# A nanobody against a Streptomyces anti-sigma factor antagonist

The nanobody covered a largely helical face of a Streptomyces anti-sigma factor antagonist, where exposed hydrophobic side chains lay beside small polar ones.

Target sequence: MLSSPNEDRAVRISTRQERSALVLTVSGDLDIDSVAPLGLALTAAADDDSGPVVVDLSGVGFADSTTVNVLLQGHTALGDRLRLAAPSPFMRRLIDVIGLGSALPVLPTVDDAIDAVLPS

Starting nanobody: QVQLQESGGGLVQAGGSLRLSCAASGRTSDLFGVGWFRQAPGKEREFVATVFLNVGLTVYADFVKGRFTLSRDNAKNMVYLQMNSLKPEDTAVYYCGALALGRGRSPLGLYDYWGQGTQVTVSS

Predicted structure:
Amino acid sequence: MLSSPNEDRAVRISTRQERSALVLTVSGDLDIDSVAPLGLALTAAADDDSGPVVVDLSGVGFADSTTVNVLLQGHTALGDRLRLAAPSPFMRRLIDVIGLGSALPVLPTVDDAIDAVLPS
Amino acid sequence: QVQLQESGGGLVQAGGSLRLSCAASGRTSDLFGVGWFRQAPGKEREFVATVFLNVGLTVYADFVKGRFTLSRDNAKNMVYLQMNSLKPEDTAVYYCGALALGRGRSPLGLYDYWGQGTQVTVSS
């Protein structure tokens, strides 16, 4: 019976280079109190003139309007470099409901997002 | 507390045009997105077009294919959807929806603000 709800919902962000892309793997529940590390990581990536920046959403169990705003700010900073990958069922619904997929590329897997060729 | 009111719907012949309006009132300073959605009978509500106010980005669903244009008048808190080259498959109730900054919400509460909808009917 001893679960750690706080630990399961804690936001963790890790970064790695994979081929030409920076991959930001995000897990946990994103809200106004926990979204700042994602915003900082996107800002840091924008200062680097290297290739695609992929946000792996597979571990995100919850997000709200503050996360949407952070992702939009990331798009402004990164342009076509920013891609979203592997959204959880919750994130897929959120993306669909607000039309975010028309603003940002959303791919089924991280590999797809790294390899995606985006028309201009 | 934001209220949204749609207008401009109606019956139009295929190939015709309509202009939908969404008037926003109340505490509109927190809005970061205003968009149009539509729902045909027996179908889920689907995205049509949205302007993200804080970043100045306007996006359209793929089916729009340049036929619809979203514009805004910030002084009047109005968002417009100009719908040209209408087809029978565009028949639906069109809803205006809004996203607010700084509000932590459940997934169902992301769009705290919806209008009542306006019917668009395109006859063949």

All structures and binding outcomes here were computed, not measured. Numbering is sequential along each chain rather than by an antibody scheme, and every mutation is in the binder.

At the start, CDR1 and CDR2 met around target L72, while CDR3 stretched from target S65 and N69 to F90, L94, V97 and I98. Each variant was built on the best design so far and compared with it.

## CDR2 and CDR3 around target L72 and F90

The first variant combined F52Y in CDR2 with S106P in CDR3. F52 had rested on target L72, and S106 had grazed target F62. With this pair, predicted association deteriorated. Y52 kept L72 and added a hydrogen bond to the target's I98 backbone, while P106 made no steady contact. Proline may have constrained the loop unfavorably.

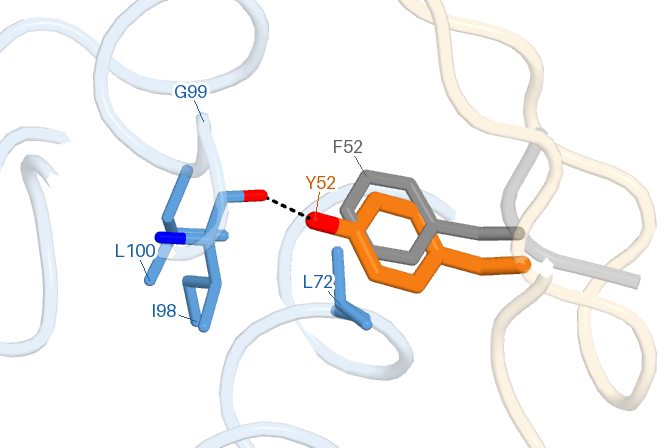
F52Y near target L72 and I98, with the old side chain gray, the new one orange and target residues blue. The close-ups each come from a single predicted structure, whose polar contacts are dashed; the text goes by what most predictions agree on, which may be fewer bonds.

Next, F52Y came with L99I, at a CDR3 leucine that had lain against target I98. Binding would probably have been unaffected. Y52 made the same hydrogen bond, and I99 only brushed target S65, but binder L110 reached I98 and binder G102 formed a backbone hydrogen bond to S65. Gains and losses perhaps cancelled.

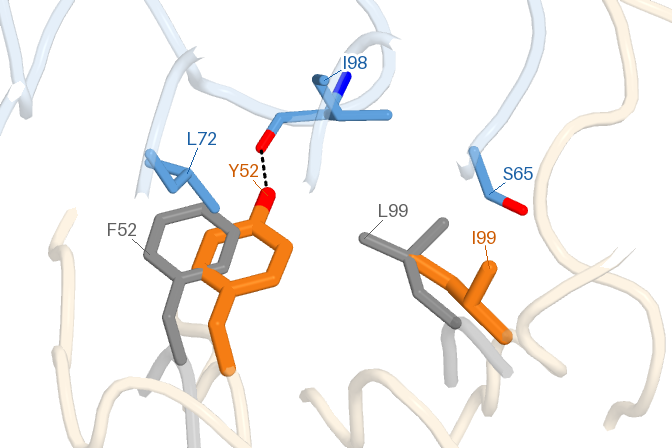
F52Y and L99I with target S65, L72 and I98.

F52A removed the ring against target L72, and R105Y replaced a CDR3 arginine that had skimmed target F62 and D64. This variant was predicted to bind far more loosely. It had no reliable pose; losing the aromatic cover over L72 was a plausible, unproven cause.

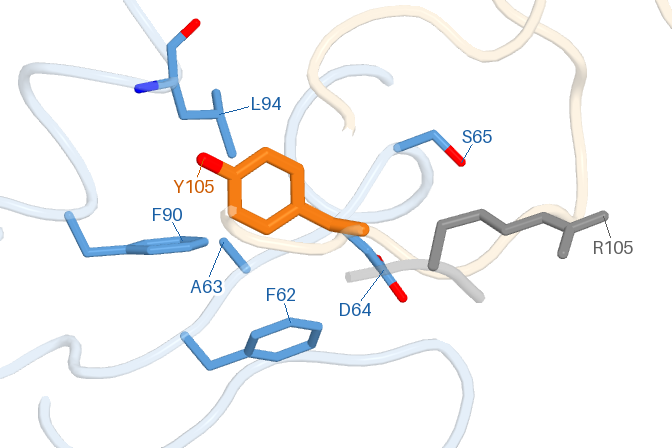
R105Y, laid onto the earlier design's pose, near target F62, D64 and F90.

R103S and P107L changed CDR3, where R103 had lightly touched target D64 and S65 and P107 had sat on target F90. Predicted binding moved in neither direction. S103 grazed S65, L107 lay on target L94, and binder G102 and G104 gained backbone hydrogen bonds to S65 and D64. The loop seemed able to compensate.

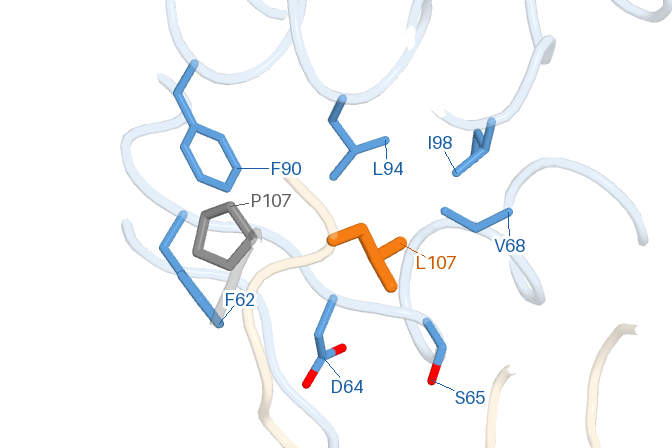
P107L near target F90 and L94.

## CDR1 and the target's V68 to L72 stretch

F32L was then paired with F52Y. In CDR1, F32 had covered target S65, V68 and L72, the last shared with F52. The pair greatly boosted predicted binding. L32 lay along V68, N69 and L72, Y52 again bonded to the target's I98 backbone, and binder L99 and L101 settled against S65. Since F52Y had brought no gain with other partners, the smaller leucine probably mattered, perhaps by allowing closer seating. Both mutations were carried forward.

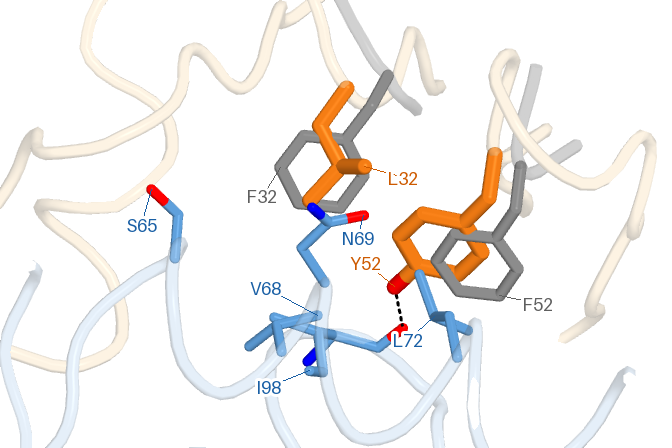
F32L and F52Y with target V68, N69, L72 and I98.

## CDR3 and the edges of the hydrophobic patch

L101D and P107K introduced charges into CDR3. L101 had covered target S65, T66 and N69, and P107 now nestled among target F90, R93, L94 and V97. Predicted affinity worsened sharply. D101 barely reached its neighbors, and K107 left the patch for target F62. Both sites probably resisted burying a charge.

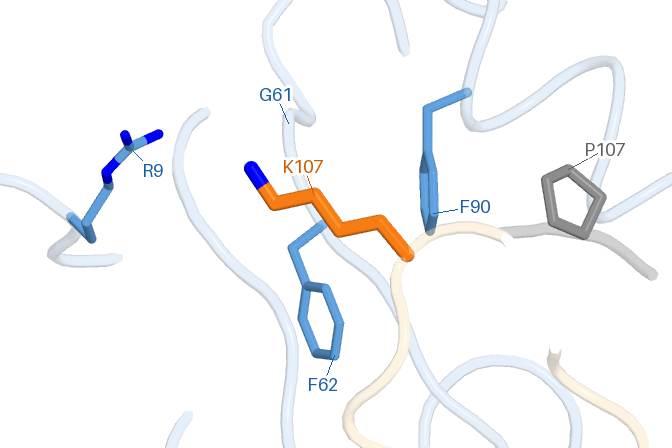
P107K near target F62 and F90, with the old binder laid onto the new pose.

V59Q altered a CDR2 valine lying on target G99 and S102, and R105I an arginine grazing target F62 and F90. With these, modelled association deteriorated badly. Q59 shifted to target S102 and A103, and I105 reached L94, but binder F47, L101 and P107 each lost a contact. The new packing may have displaced the old.

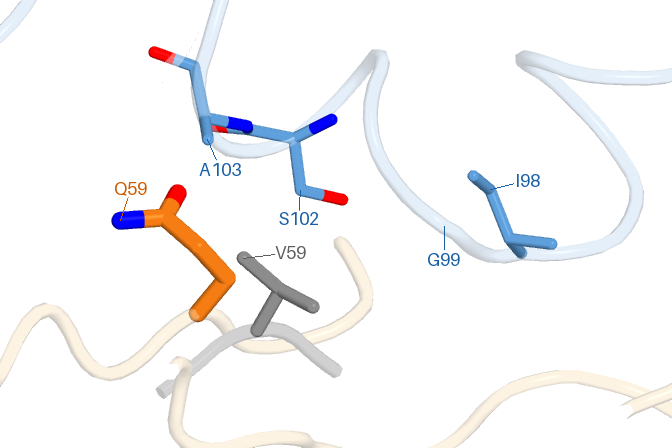
V59Q near target G99, S102 and A103.

Y52S removed the ring on target L72 and its bond to the I98 backbone, while P107L replaced the proline on the F90 patch. Binding would probably have been severely compromised. No convincing pose emerged, as with alanine at 52, suggesting that this position needed bulk.

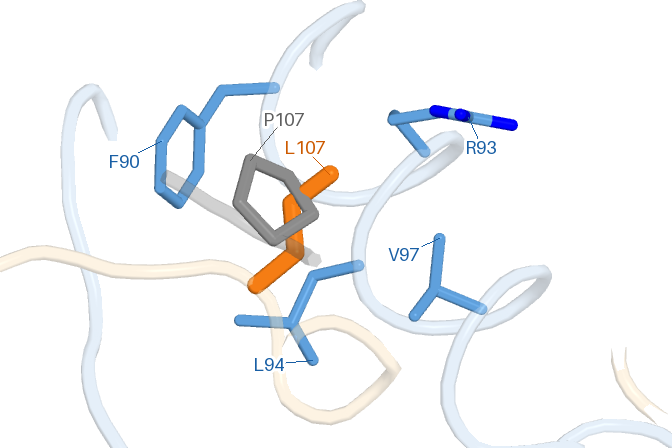
P107L, laid onto the earlier design's pose, among target F90, R93, L94 and V97.

L101Y and Y111F were both in CDR3, where L101 had spanned target S65, T66 and N69 and Y111 had scarcely touched target I98. This variant was predicted to bind more tightly. Y101 lay over T66 and N69, F111 met target V97, and binder Y52 now also leaned on I98. Tyrosine plausibly suited the polar rim and phenylalanine the greasy patch, though neither was tested alone. Both were kept in the best design so far.

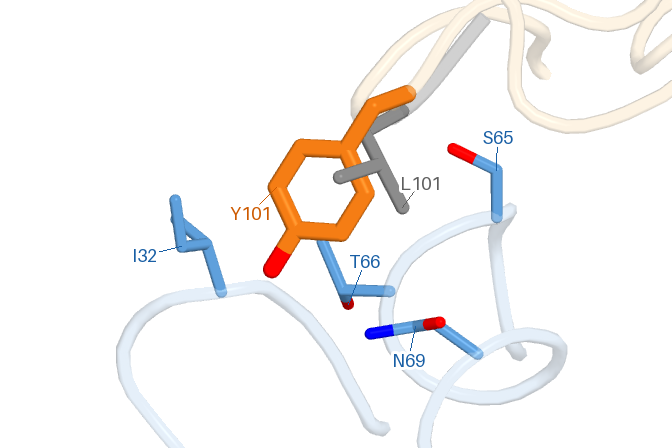
L101Y with target S65, T66 and N69.

Y101L reverted the tyrosine over target T66 and N69, and P107L again replaced the proline on the F90 patch. Predicted binding went steeply downward. The leucines kept most local contacts, but binder L32 left target L72, and the framework lost both F37's contact with target V97 and E44's salt bridge to target R93. Leucine at 107 had been tolerated earlier, so any cost probably depended on context.

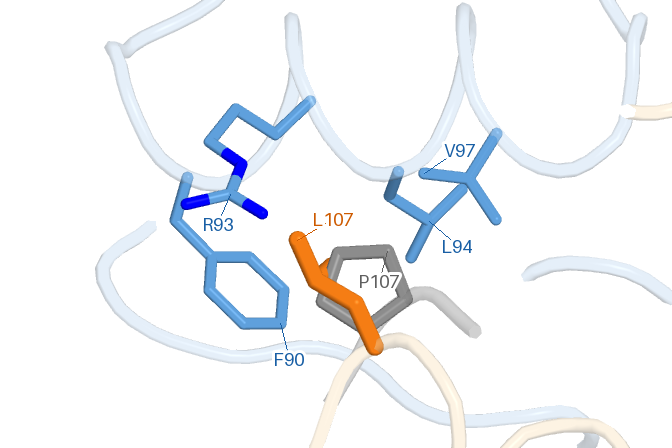
P107L against target F90, R93, L94 and V97.

L57M changed a CDR2 leucine on the fringe of target L72, H75 and A103, while P107G stripped the ring from the F90 patch. Together they greatly reduced predicted binding. M57 engaged L72 and H75, but G107 only grazed F62 and F90, and the same L32, F37 and E44 contacts vanished. Glycine probably left the patch uncovered and the loop too flexible.

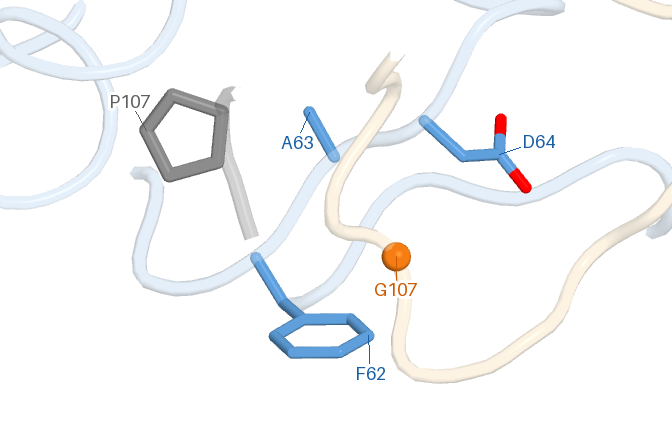
P107G near target F62, A63 and D64, with the old binder laid onto the new pose.

## The contacts around target N69 and I98

L32A shortened the leucine along target V68, N69 and L72, and Y52F removed the hydroxyl from the tyrosine bonded to the target's I98 backbone. Predicted affinity fell heavily. No pose could be trusted. Because earlier designs had docked with F52, a gap left by alanine was the likelier cause.

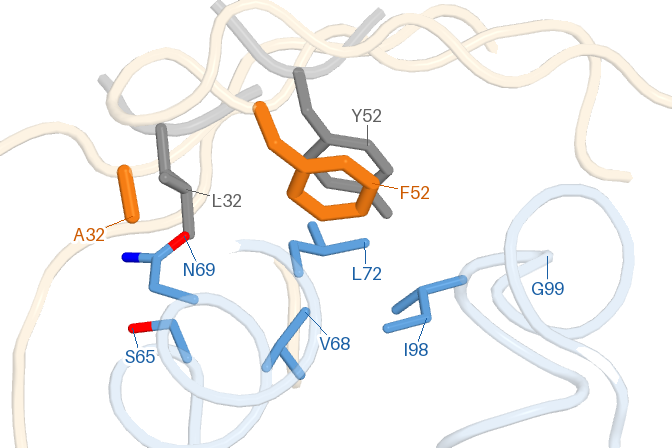
Y52F and L32A with target V68, N69, L72 and I98.

L32Y enlarged that same leucine, and N54S shortened a CDR2 asparagine that by now barely reached target N69. With this pair, computed association deteriorated severely. Again there was no dependable pose. Tyrosine may have crowded the helix, although N54S could have contributed.

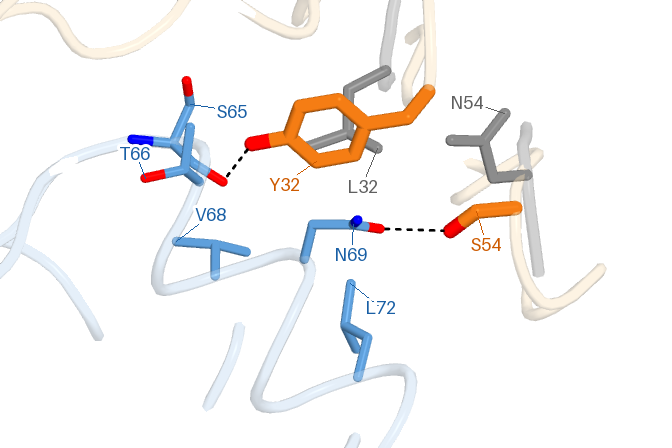
L32Y and N54S near target V68, N69 and L72.

Y52F and Y101L reverted two tyrosines, one on target L72 and I98, the other on T66 and N69. Binding would probably have been compromised. F52 kept only L72, losing the hydrogen bond, while L101 covered S65, T66 and N69. Binder F37 and F111 left target V97, and the E44 salt bridge broke. At least one tyrosine apparently helped seat the wider interface.

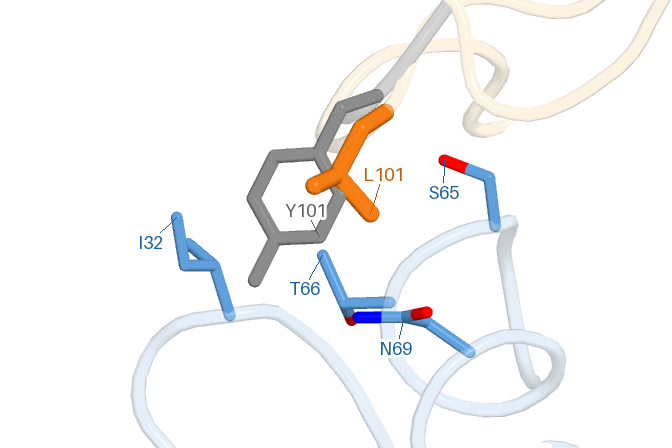
Y101L with target S65, T66 and N69.

L32H put a polar ring where leucine had lined target V68, N69 and L72, and Y101L replaced the tyrosine over T66 and N69. This variant was predicted to bind much more loosely. H32 merely brushed S65, T66 and N69, L101 moved to target I32, and binder G102 lost its backbone bond to S65. Histidine probably matched the hydrophobic V68 and L72 poorly.

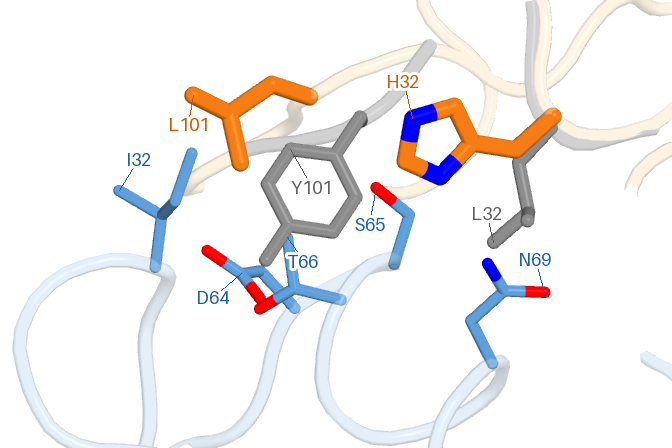
Y101L and L32H near target I32, S65, T66 and N69, with the old binder laid onto the new pose.

V59R and A100R replaced a valine against target G99 and a CDR3 alanine whose backbone bonded to target S65. Predicted binding went sharply downward. No credible pose remained, perhaps because these close approaches left no room for long, charged side chains.

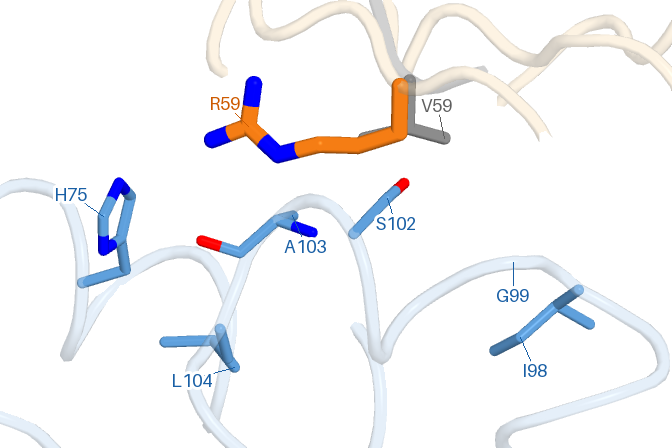
V59R near target G99, S102 and A103.

## The whole interface

The best design overall carried F32L, F52Y, L101Y and Y111F. It was predicted to bind far better than the start, with moderate confidence in its interface.

Final nanobody: QVQLQESGGGLVQAGGSLRLSCAASGRTSDLLGVGWFRQAPGKEREFVATVYLNVGLTVYADFVKGRFTLSRDNAKNMVYLQMNSLKPEDTAVYYCGALAYGRGRSPLGLFDYWGQGTQVTVSS

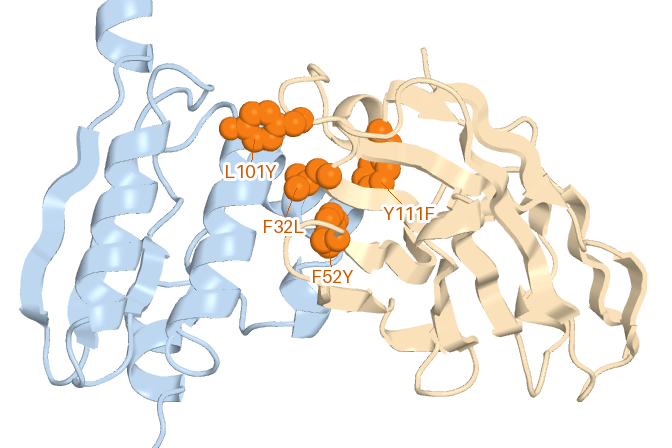
The final complex, with the target pale blue, the binder pale orange and the side chains that differ from the start as orange spheres.

The predictions favored a medium-sized aliphatic residue at binder 32, along target V68, N69 and L72, together with an aromatic at 52, preferably a tyrosine reaching the target's I98 backbone. In CDR3 they favored tyrosine at 101 over target T66 and N69, paired with phenylalanine at 111 on V97, and proline at 107 on the F90 patch. Binder L110 covered target D64, S65 and L94, the backbone of A100, G102 and R103 gripped S65, and framework F37 and E44 held target V97 and R93.

They disfavored variants with small residues at 52; alanine, histidine or tyrosine at 32; glycine at 107; long polar residues at 59; or charges at 100, 101 and 107. Because mutations always came in pairs, these preferences remained inferences.